Mutational analysis of a minibinder against a lipid-binding hydrolase

The target is a lipid-binding hydrolase from Bacteroidota.

Target sequence: MIGLALLGFSCQKEYEKEYNWAYPVSGDWTVTVAVGENVLGSIFMKTYNTSFGQDSIWVDDNHNFWPFQVKAKVDVNARTFETTEFVSYEGTNNEDIVTITNAKVVNNDSIYFEIKFDSDPDTYIISGHRRVSYDEYNGIIH

Starting minibinder sequence: DIEALINIYKRFLSRLAKSKKGREYFEKHKDEFEEELEKAKKSGDSDRAFYIAFSFMRQILREIQ

Structure prediction before any mutation:
């Protein structure tokens, strides 16, 4: 039993590593959105591989906030990312120049970034941790 | 500050109501929203006011998907 479980886990881990080359900065996250001292709310969001090569990721609020889905240049070793250009989420009214700054993943568990939309005067602070299954179950996010 | 938070959310709601579906949902439910928000404001319960406003925003977002 233990040997079989270890073999299965090892195989899955290698597959995830090869398939998800951005795994240090990719995943599902539970984050808060804030403007200055005003915490607006908590959302699920995600970061994931792009099809454009191994130098960018999607930063995606999962239609829970703006909404936004933007491509960010990533440094996987430094676990940082930034947006130099934006891609708006089609089917909504979010056609903005989107800027992400000071973005990082820390300890493979925490995410932080600052995001600005040129149609809006505020800079939004998005920060949190990797989503765990009980967040949904325990009603941490509504 | 509860008033600052509410003003930020109102700006969000205005943006989301640009779509036909967003506007329809907002108009259908705005009275309920305003009533619950006023209760929270009068009680000084900023956490509840935050929850009410953010929940309404997210409900509109789901309508415009």
């Amino acid at each position: 039993m233990i040997g079989l479980a270890l073999l299965g886990f090892s195989c899955q881990k290698e597959y995830e590593k090869e398939y998800n080359w951005a795994y240090p900065v990719s995943g599902d996250w539970t984050v808060t959105v804030a403007v200055g001292e005003n915490v607006l709310g908590s959302i699920f969001m995600k970061t994931y591989n792009t099809s454009f090569g191994q130098d960018s990721i999607w930063v995606d609020d999962n239609h829970n906030f703006w909404p936004f889905q933007v491509k960010a240049k990533v440094d996987v070793n430094a676990r940082t990312f930034e947006t130099t250009e934006f891609v708006s989420y089609e089917g909504t009214n979010n056609e903005d120049i989107v800027t992400i700054t000071n973005a990082k993943v820390v300890n493979n568990d925490s995410i932080y970034f600052e995001i600005k939309f040129d149609s809006d005067p505020d800079t939004y602070i998005i920060s949190g941790h990797r989503r765990v299954s009980y967040d949904e179950y325990n009603g941490i996010i509504h | 500050d509860i008033e600052a938070l509410i003003n930020i959310y109102k700006r969000f709601l205005s943006r989301l109501a640009k779509s036909k579906k967003g506007r329809e949902y907002f108009e259908k439910h705005k009275d309920e929203f305003e009533e619950e928000l006023e209760k929270a404001k009068k009680s000084g319960d900023s956490d509840r006011a935050f929850y009410i406003a953010f929940s309404f925003m997210r409900q509109i977002l789901r309508e415009i998907q």

All structures here are generated by a model, and every effect on binding is predicted from them rather than measured.

The L16F mutant, altered in the binder's first helix, ranks lower than the starting sequence, which remains the working design. Leu16 only grazes the target's Trp66, and with phenylalanine in its place the model cannot position the binder reliably. There may be too little room for a ring, although so slight a contact does not establish the cause.

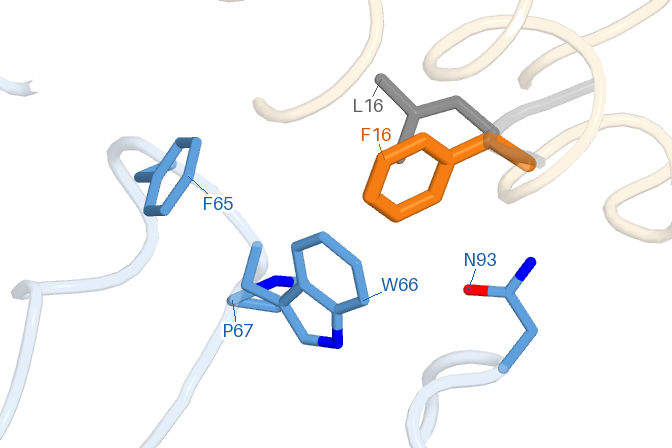
L16F laid onto the earlier pose, with the old side chain gray, the new one orange, and target residues Phe65, Trp66, Pro67 and Asn93 blue. Only one of the repeated predictions is pictured each time, with dashes for its possible hydrogen bonds; some don't hold up in repeat predictions, and the text doesn't count them.

At the neighbouring position, R15F is predicted to be very harmful. The binder's Arg15 lies against target Trp66 and forms a hydrogen bond to its backbone. Phenylalanine could in principle pack against a tryptophan, but its side chain has no donor for that bond, which may be why the mutant finds no dependable binding mode.

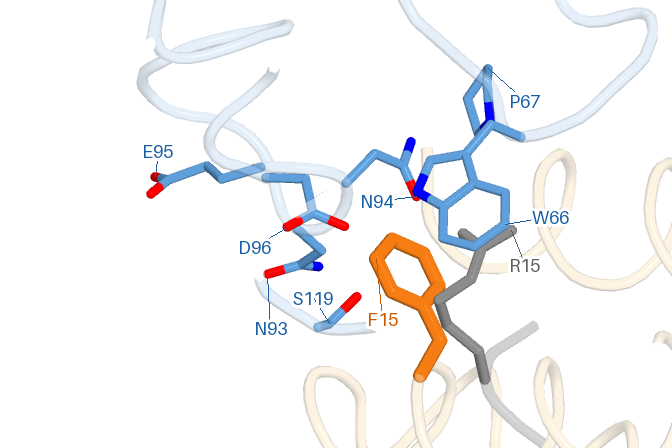
R15F with target residues Trp66, Pro67, Asn93 and Asn94.

With R15M, the binder is much less likely to bind, by the model. Methionine is long and flexible, like the stem of arginine, yet the placement of the binder becomes uncertain. This suggests that a nonpolar chain beside target Trp66 is insufficient without the charged, hydrogen-bonding tip.

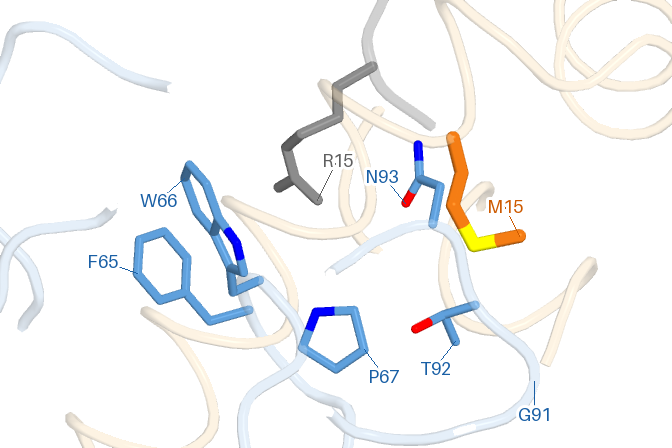
R15M laid onto the earlier pose, near target Phe65, Trp66 and Pro67.

The polar substitution R15N ranks below the working design, so Arg15 stays. Asparagine can donate hydrogen bonds, but it is probably too short to lie along target Trp66 and reach its backbone as arginine does. The mutant gives no trustworthy complex in which to check this.

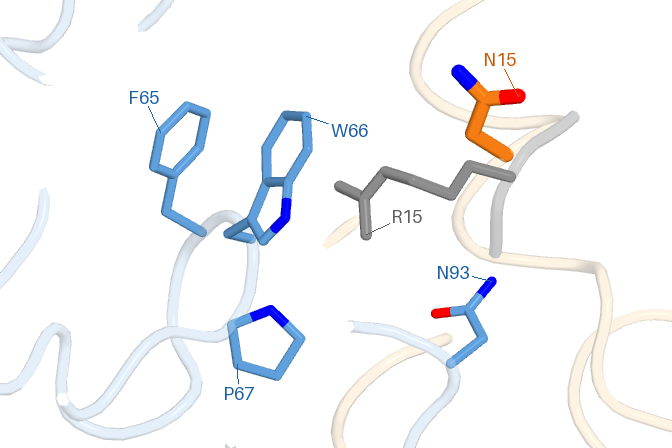
R15N superposed on the earlier pose, beside target Trp66, Pro67 and Asn93.

In the third helix, F54L makes the modelled interface deteriorate sharply. The binder's Phe54 rests on Leu40, Gly41 and Ile43 of a target strand, whereas the leucine mutant has no well-defined position. Because glycine lacks a side chain, it leaves a stretch of backbone that a flat ring can cover, and a smaller, branched leucine plausibly covers it poorly.

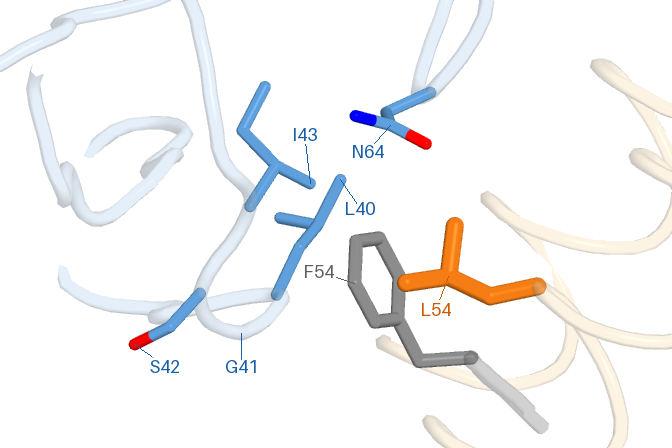
F54L with target residues Leu40, Gly41, Ser42 and Ile43.

At the same position, F54W improves the modelled interface and is carried into the working design. Trp54 keeps the contacts with target Leu40, Gly41 and Ile43 and extends to Val33 and Ser42. Elsewhere, binder Asp1 loses its backbone hydrogen bond to target Asn38, and binder Phe50 no longer meets Leu40 or Gly41. The broader coverage of the strands by the indole ring appears to outweigh these losses.

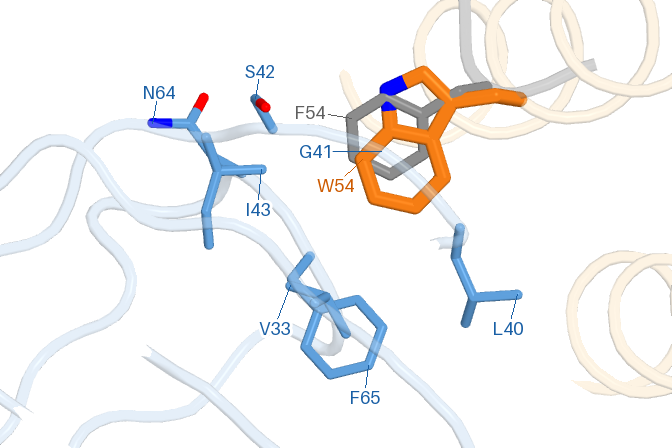
F54W with target Val33, Leu40, Gly41, Ser42 and Ile43.

Made on the design containing Trp54, R15A ranks far lower and is discarded. Alanine has neither the length to lie against target Trp66 nor a side-chain donor for its backbone, and the model no longer docks the binder with confidence. Together with the phenylalanine, methionine and asparagine mutants, this implies that the site favors the combination of reach and hydrogen bonding that arginine provides.

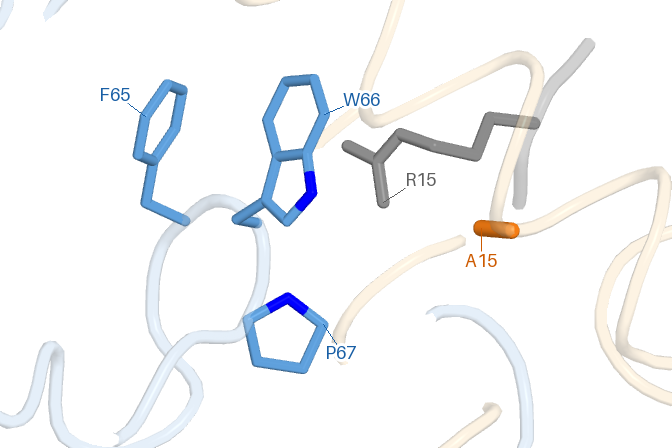
R15A laid onto the earlier pose, with target Phe65, Trp66 and Pro67.

The first-helix mutation R11K is predicted to be strongly harmful. Arg11 of the binder forms salt bridges with Asp120 and Asp122 in a target loop and leans on the intervening Pro121. Lysine preserves the positive charge but yields no reliable complex. Its compact amino group is probably less able to span the carboxylates than the broad, planar guanidinium group of arginine.

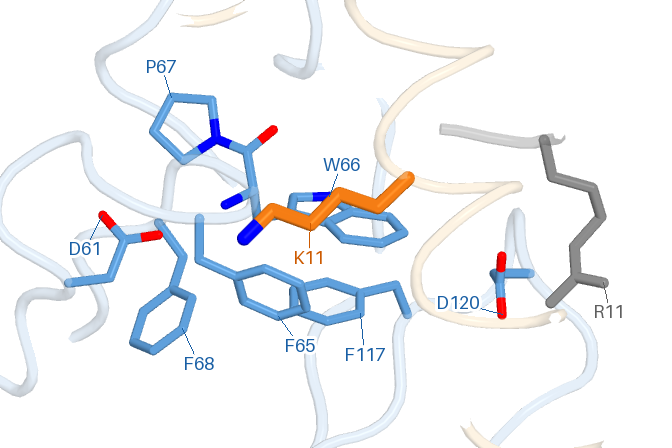
R11K superposed on the earlier pose, among target Phe65, Trp66, Phe117 and Asp120.

Shortening the same residue, in R11A, leaves the binder far less likely to bind, by the model, and Arg11 is retained. A methyl group cannot pair with target Asp120 or Asp122, and the binding mode is again unresolved. Loss of charge could explain this mutant alone, but the lysine result suggests that the shape of the charged group matters too.

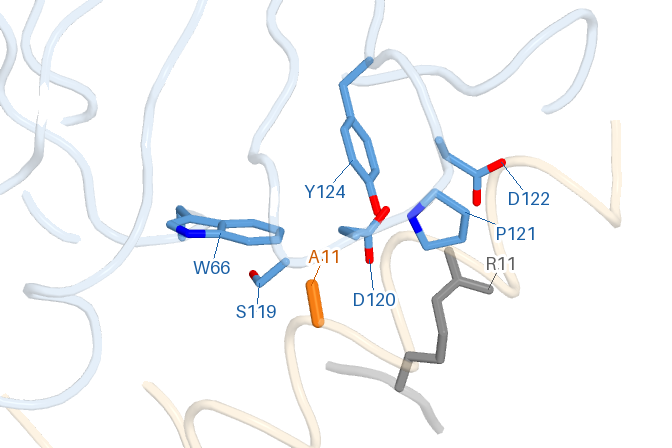
R11A laid onto the earlier pose, near target Asp120, Pro121, Asp122 and Tyr124.

Near the start of the first helix, L5W ranks far below the working design. Binder Leu5, which touches target Leu40 in the starting complex, sits against Asn38 in the current one. With tryptophan there, no convincing arrangement emerges. The indole may be too bulky for this part of the strand, so the enlargement that suits position 54 is no general recipe.

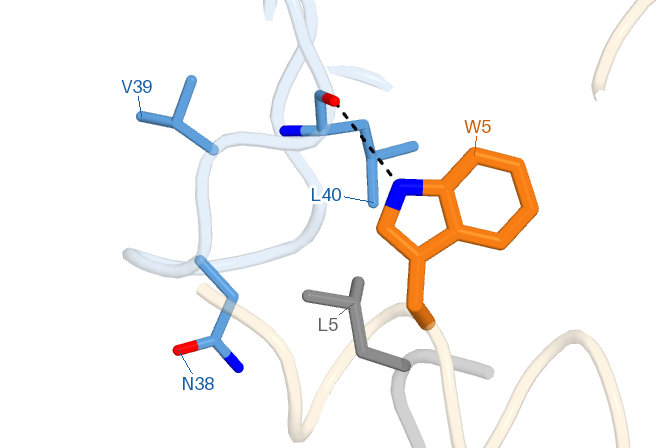
L5W beside target Asn38, Val39 and Leu40.

The modelled interface deteriorates markedly with L61Q, late in the third helix. The binder's Leu61 nestles against Asn64 and Phe65 in a target loop, while the glutamine mutant cannot be placed with any certainty. Glutamine is of broadly similar size, so a likely cause is its polar amide, which is costly to withdraw from water against a phenyl ring.

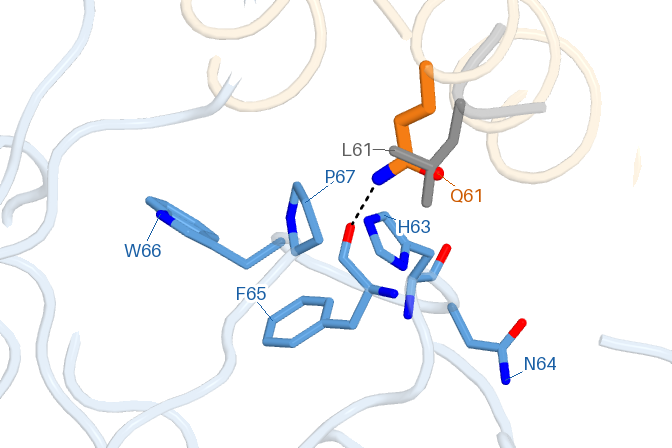
L61Q with target His63, Asn64, Phe65, Trp66 and Pro67.

One helical turn earlier, R58T is predicted to be very harmful. In the working design, Arg58 hydrogen-bonds to the backbone of target Ser42 and to Asn64, against which it also rests. The threonine mutant has no settled position on the target. Its short side chain probably cannot reach these partners, and branching close to the backbone makes threonine a relatively poor helix former.

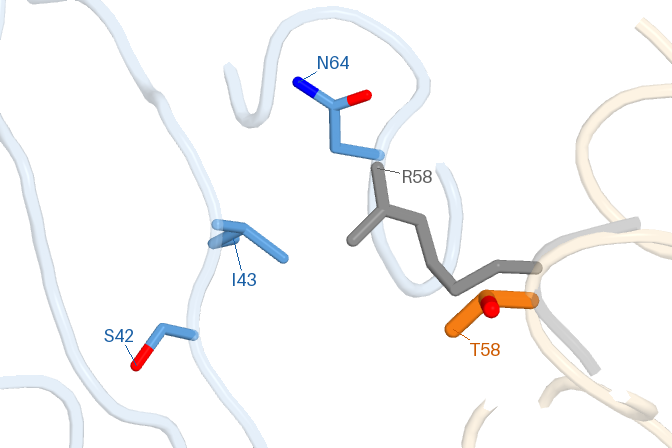
R58T laid onto the earlier pose, near target Ser42, Ile43 and Asn64.

The R58Q mutant ranks higher and becomes the working design, now carrying both Trp54 and Gln58. Glutamine gives up the contacts made by arginine and instead forms a hydrogen bond to the backbone of target Asn64. A positive charge thus seems dispensable here. Compared with threonine, glutamine offers more reach and is better suited to a helix, though the contacts alone do not show why it surpasses arginine.

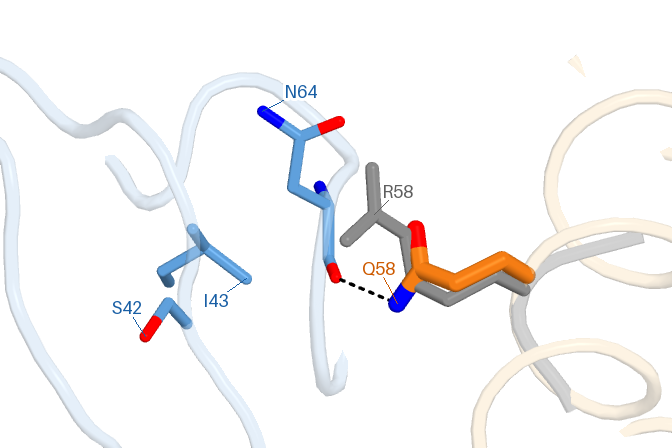
R58Q with target Ser42, Ile43 and Asn64.

In the loop after the first helix, S19R is predicted to be helpful and joins the working design. Ser19 only brushes target Gly91, Thr92 and Asn93, whereas the longer Arg19 settles against Thr92. At the same time, binder Arg15 loses contact with target Asn94, and binder Ile64 with Thr92. No salt bridge appears for the new arginine, so the gain may come from its reach more than from its charge.

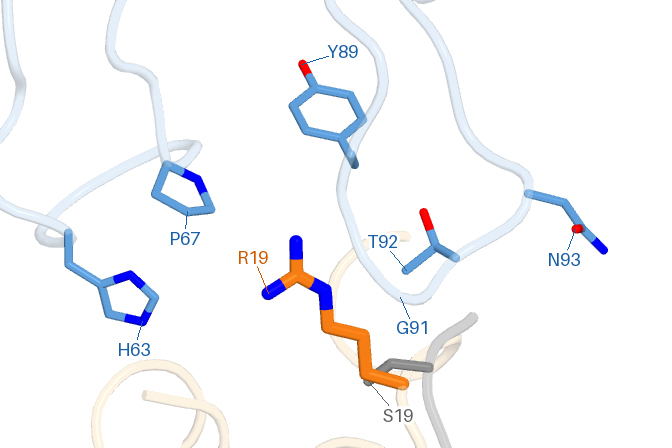
S19R near target Tyr89, Gly91, Thr92 and Asn93.

The reversion W54F ranks far lower, and tryptophan is kept. In the working design, Trp54 covers target Val33, Leu40, Gly41, Ser42, Ile43 and Phe65, while phenylalanine retains only Leu40, Gly41 and Ile43. The larger ring therefore still matters to the prediction after the changes at binder positions 58 and 19, probably because it links the strand surface to the loop bearing Phe65.

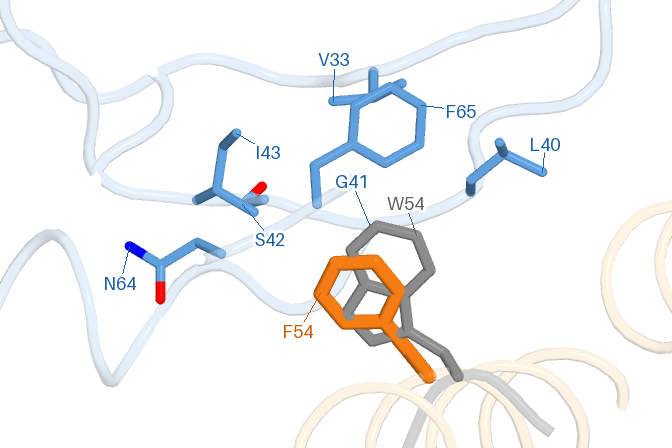
W54F with target Val33, Leu40, Gly41, Ser42, Ile43 and Phe65.

Toward the end of the third helix, R62H makes the design less likely to bind, by the model, and is not adopted. Neither arginine nor histidine makes a persistent contact with the target here, so the contacts do not explain the result. An effect within the binder, such as the lower helix propensity of histidine, is one possibility.

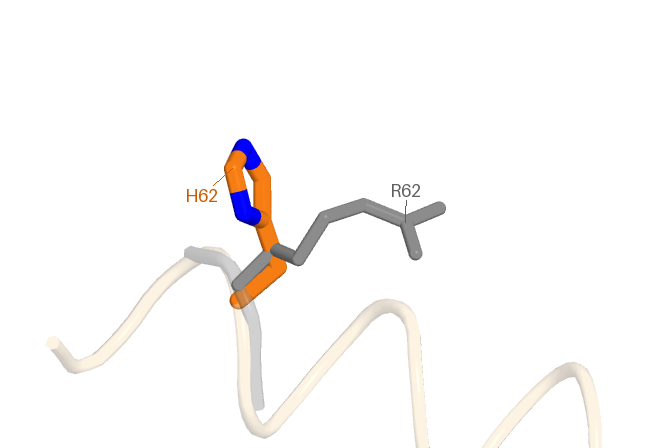
R62H on the binder, with no target residue near enough to be drawn.

With L61A the modelled interface deteriorates, and leucine stays. Binder Leu61 lies against target Asn64 and Phe65 and makes a backbone hydrogen bond to His63, whereas alanine only skims His63, Phe65 and Pro67. Other binder residues adjust: Trp54 gains a hydrogen bond to the backbone of target Ser42, Met57 meets target Phe65, and Arg62 bonds to target Asn64, while Ile8 parts from target Val35. These gains apparently fail to replace the leucine. Read alongside L61Q, the result suggests a need for both bulk and nonpolar character.

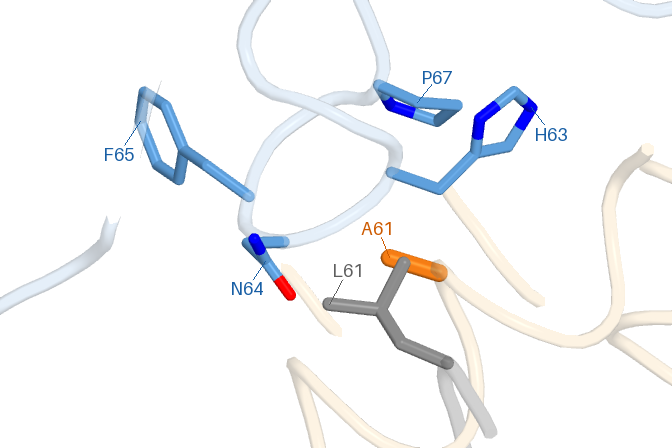
L61A with target His63, Asn64, Phe65 and Pro67.

Back in the first helix, Y9V is predicted to be highly harmful and is rejected. The binder's Tyr9 presses against target Leu40 and hydrogen-bonds to its backbone, but valine keeps no lasting contact. Binder Phe50 picks up a contact with Leu40, while Trp54 loses target Val33 and Ile43. Tyrosine may therefore both hold the strand directly and help keep the third helix seated on it.

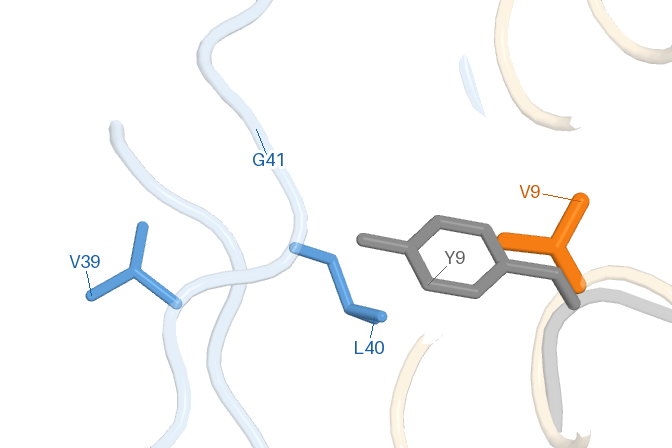
Y9V beside target Val39, Leu40 and Gly41.

The best design overall carries F54W, R58Q and S19R. It ranks far higher than the starting design, and its interface is predicted with confidence.

Final minibinder sequence: DIEALINIYKRFLSRLAKRKKGREYFEKHKDEFEEELEKAKKSGDSDRAFYIAWSFMQQILREIQ

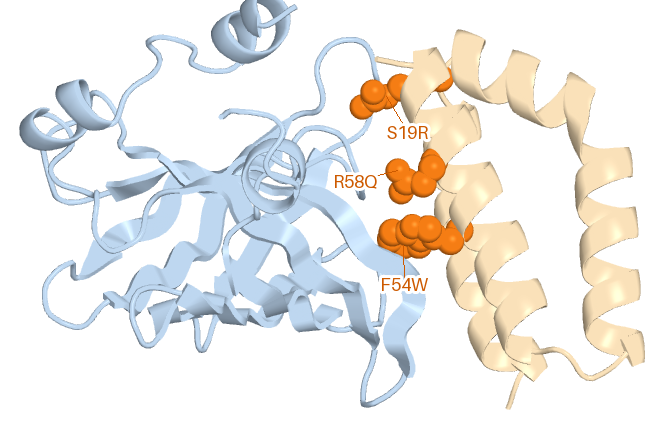
The whole final complex, with the target pale blue, the binder pale orange, and the side chains that differ from the start shown as orange spheres.

Against this target, the predictions favor aromatic coverage of the strand surface around Leu40 and the adjacent loop containing Phe65. Binder position 54 does best with a broad tryptophan, and position 9 with a tyrosine that can both pack and bond to the strand backbone. Position 61 favors a sizeable nonpolar residue, leucine, against target Phe65. Binder Phe12 contacts target Leu40, Phe65, Trp66 and Tyr124, while binder Ile8 and Gln65 meet target Val35 and His63 respectively, although no mutant tests these positions.

Around this surface, the predictions favor long polar side chains on the binder: arginine at 11 for target Asp120 and Asp122, arginine at 15 for Trp66 and its backbone, glutamine at 58 for the Asn64 backbone, and arginine at 19 for Thr92. They argue against replacing Arg11, even with lysine, or Arg15, against shrinking the side chains at 9, 54 and 61, and against threonine at 58 or a polar amide at 61. Bulky rings in place of the leucines at 5 and 16 are also disfavored, as is histidine at 62.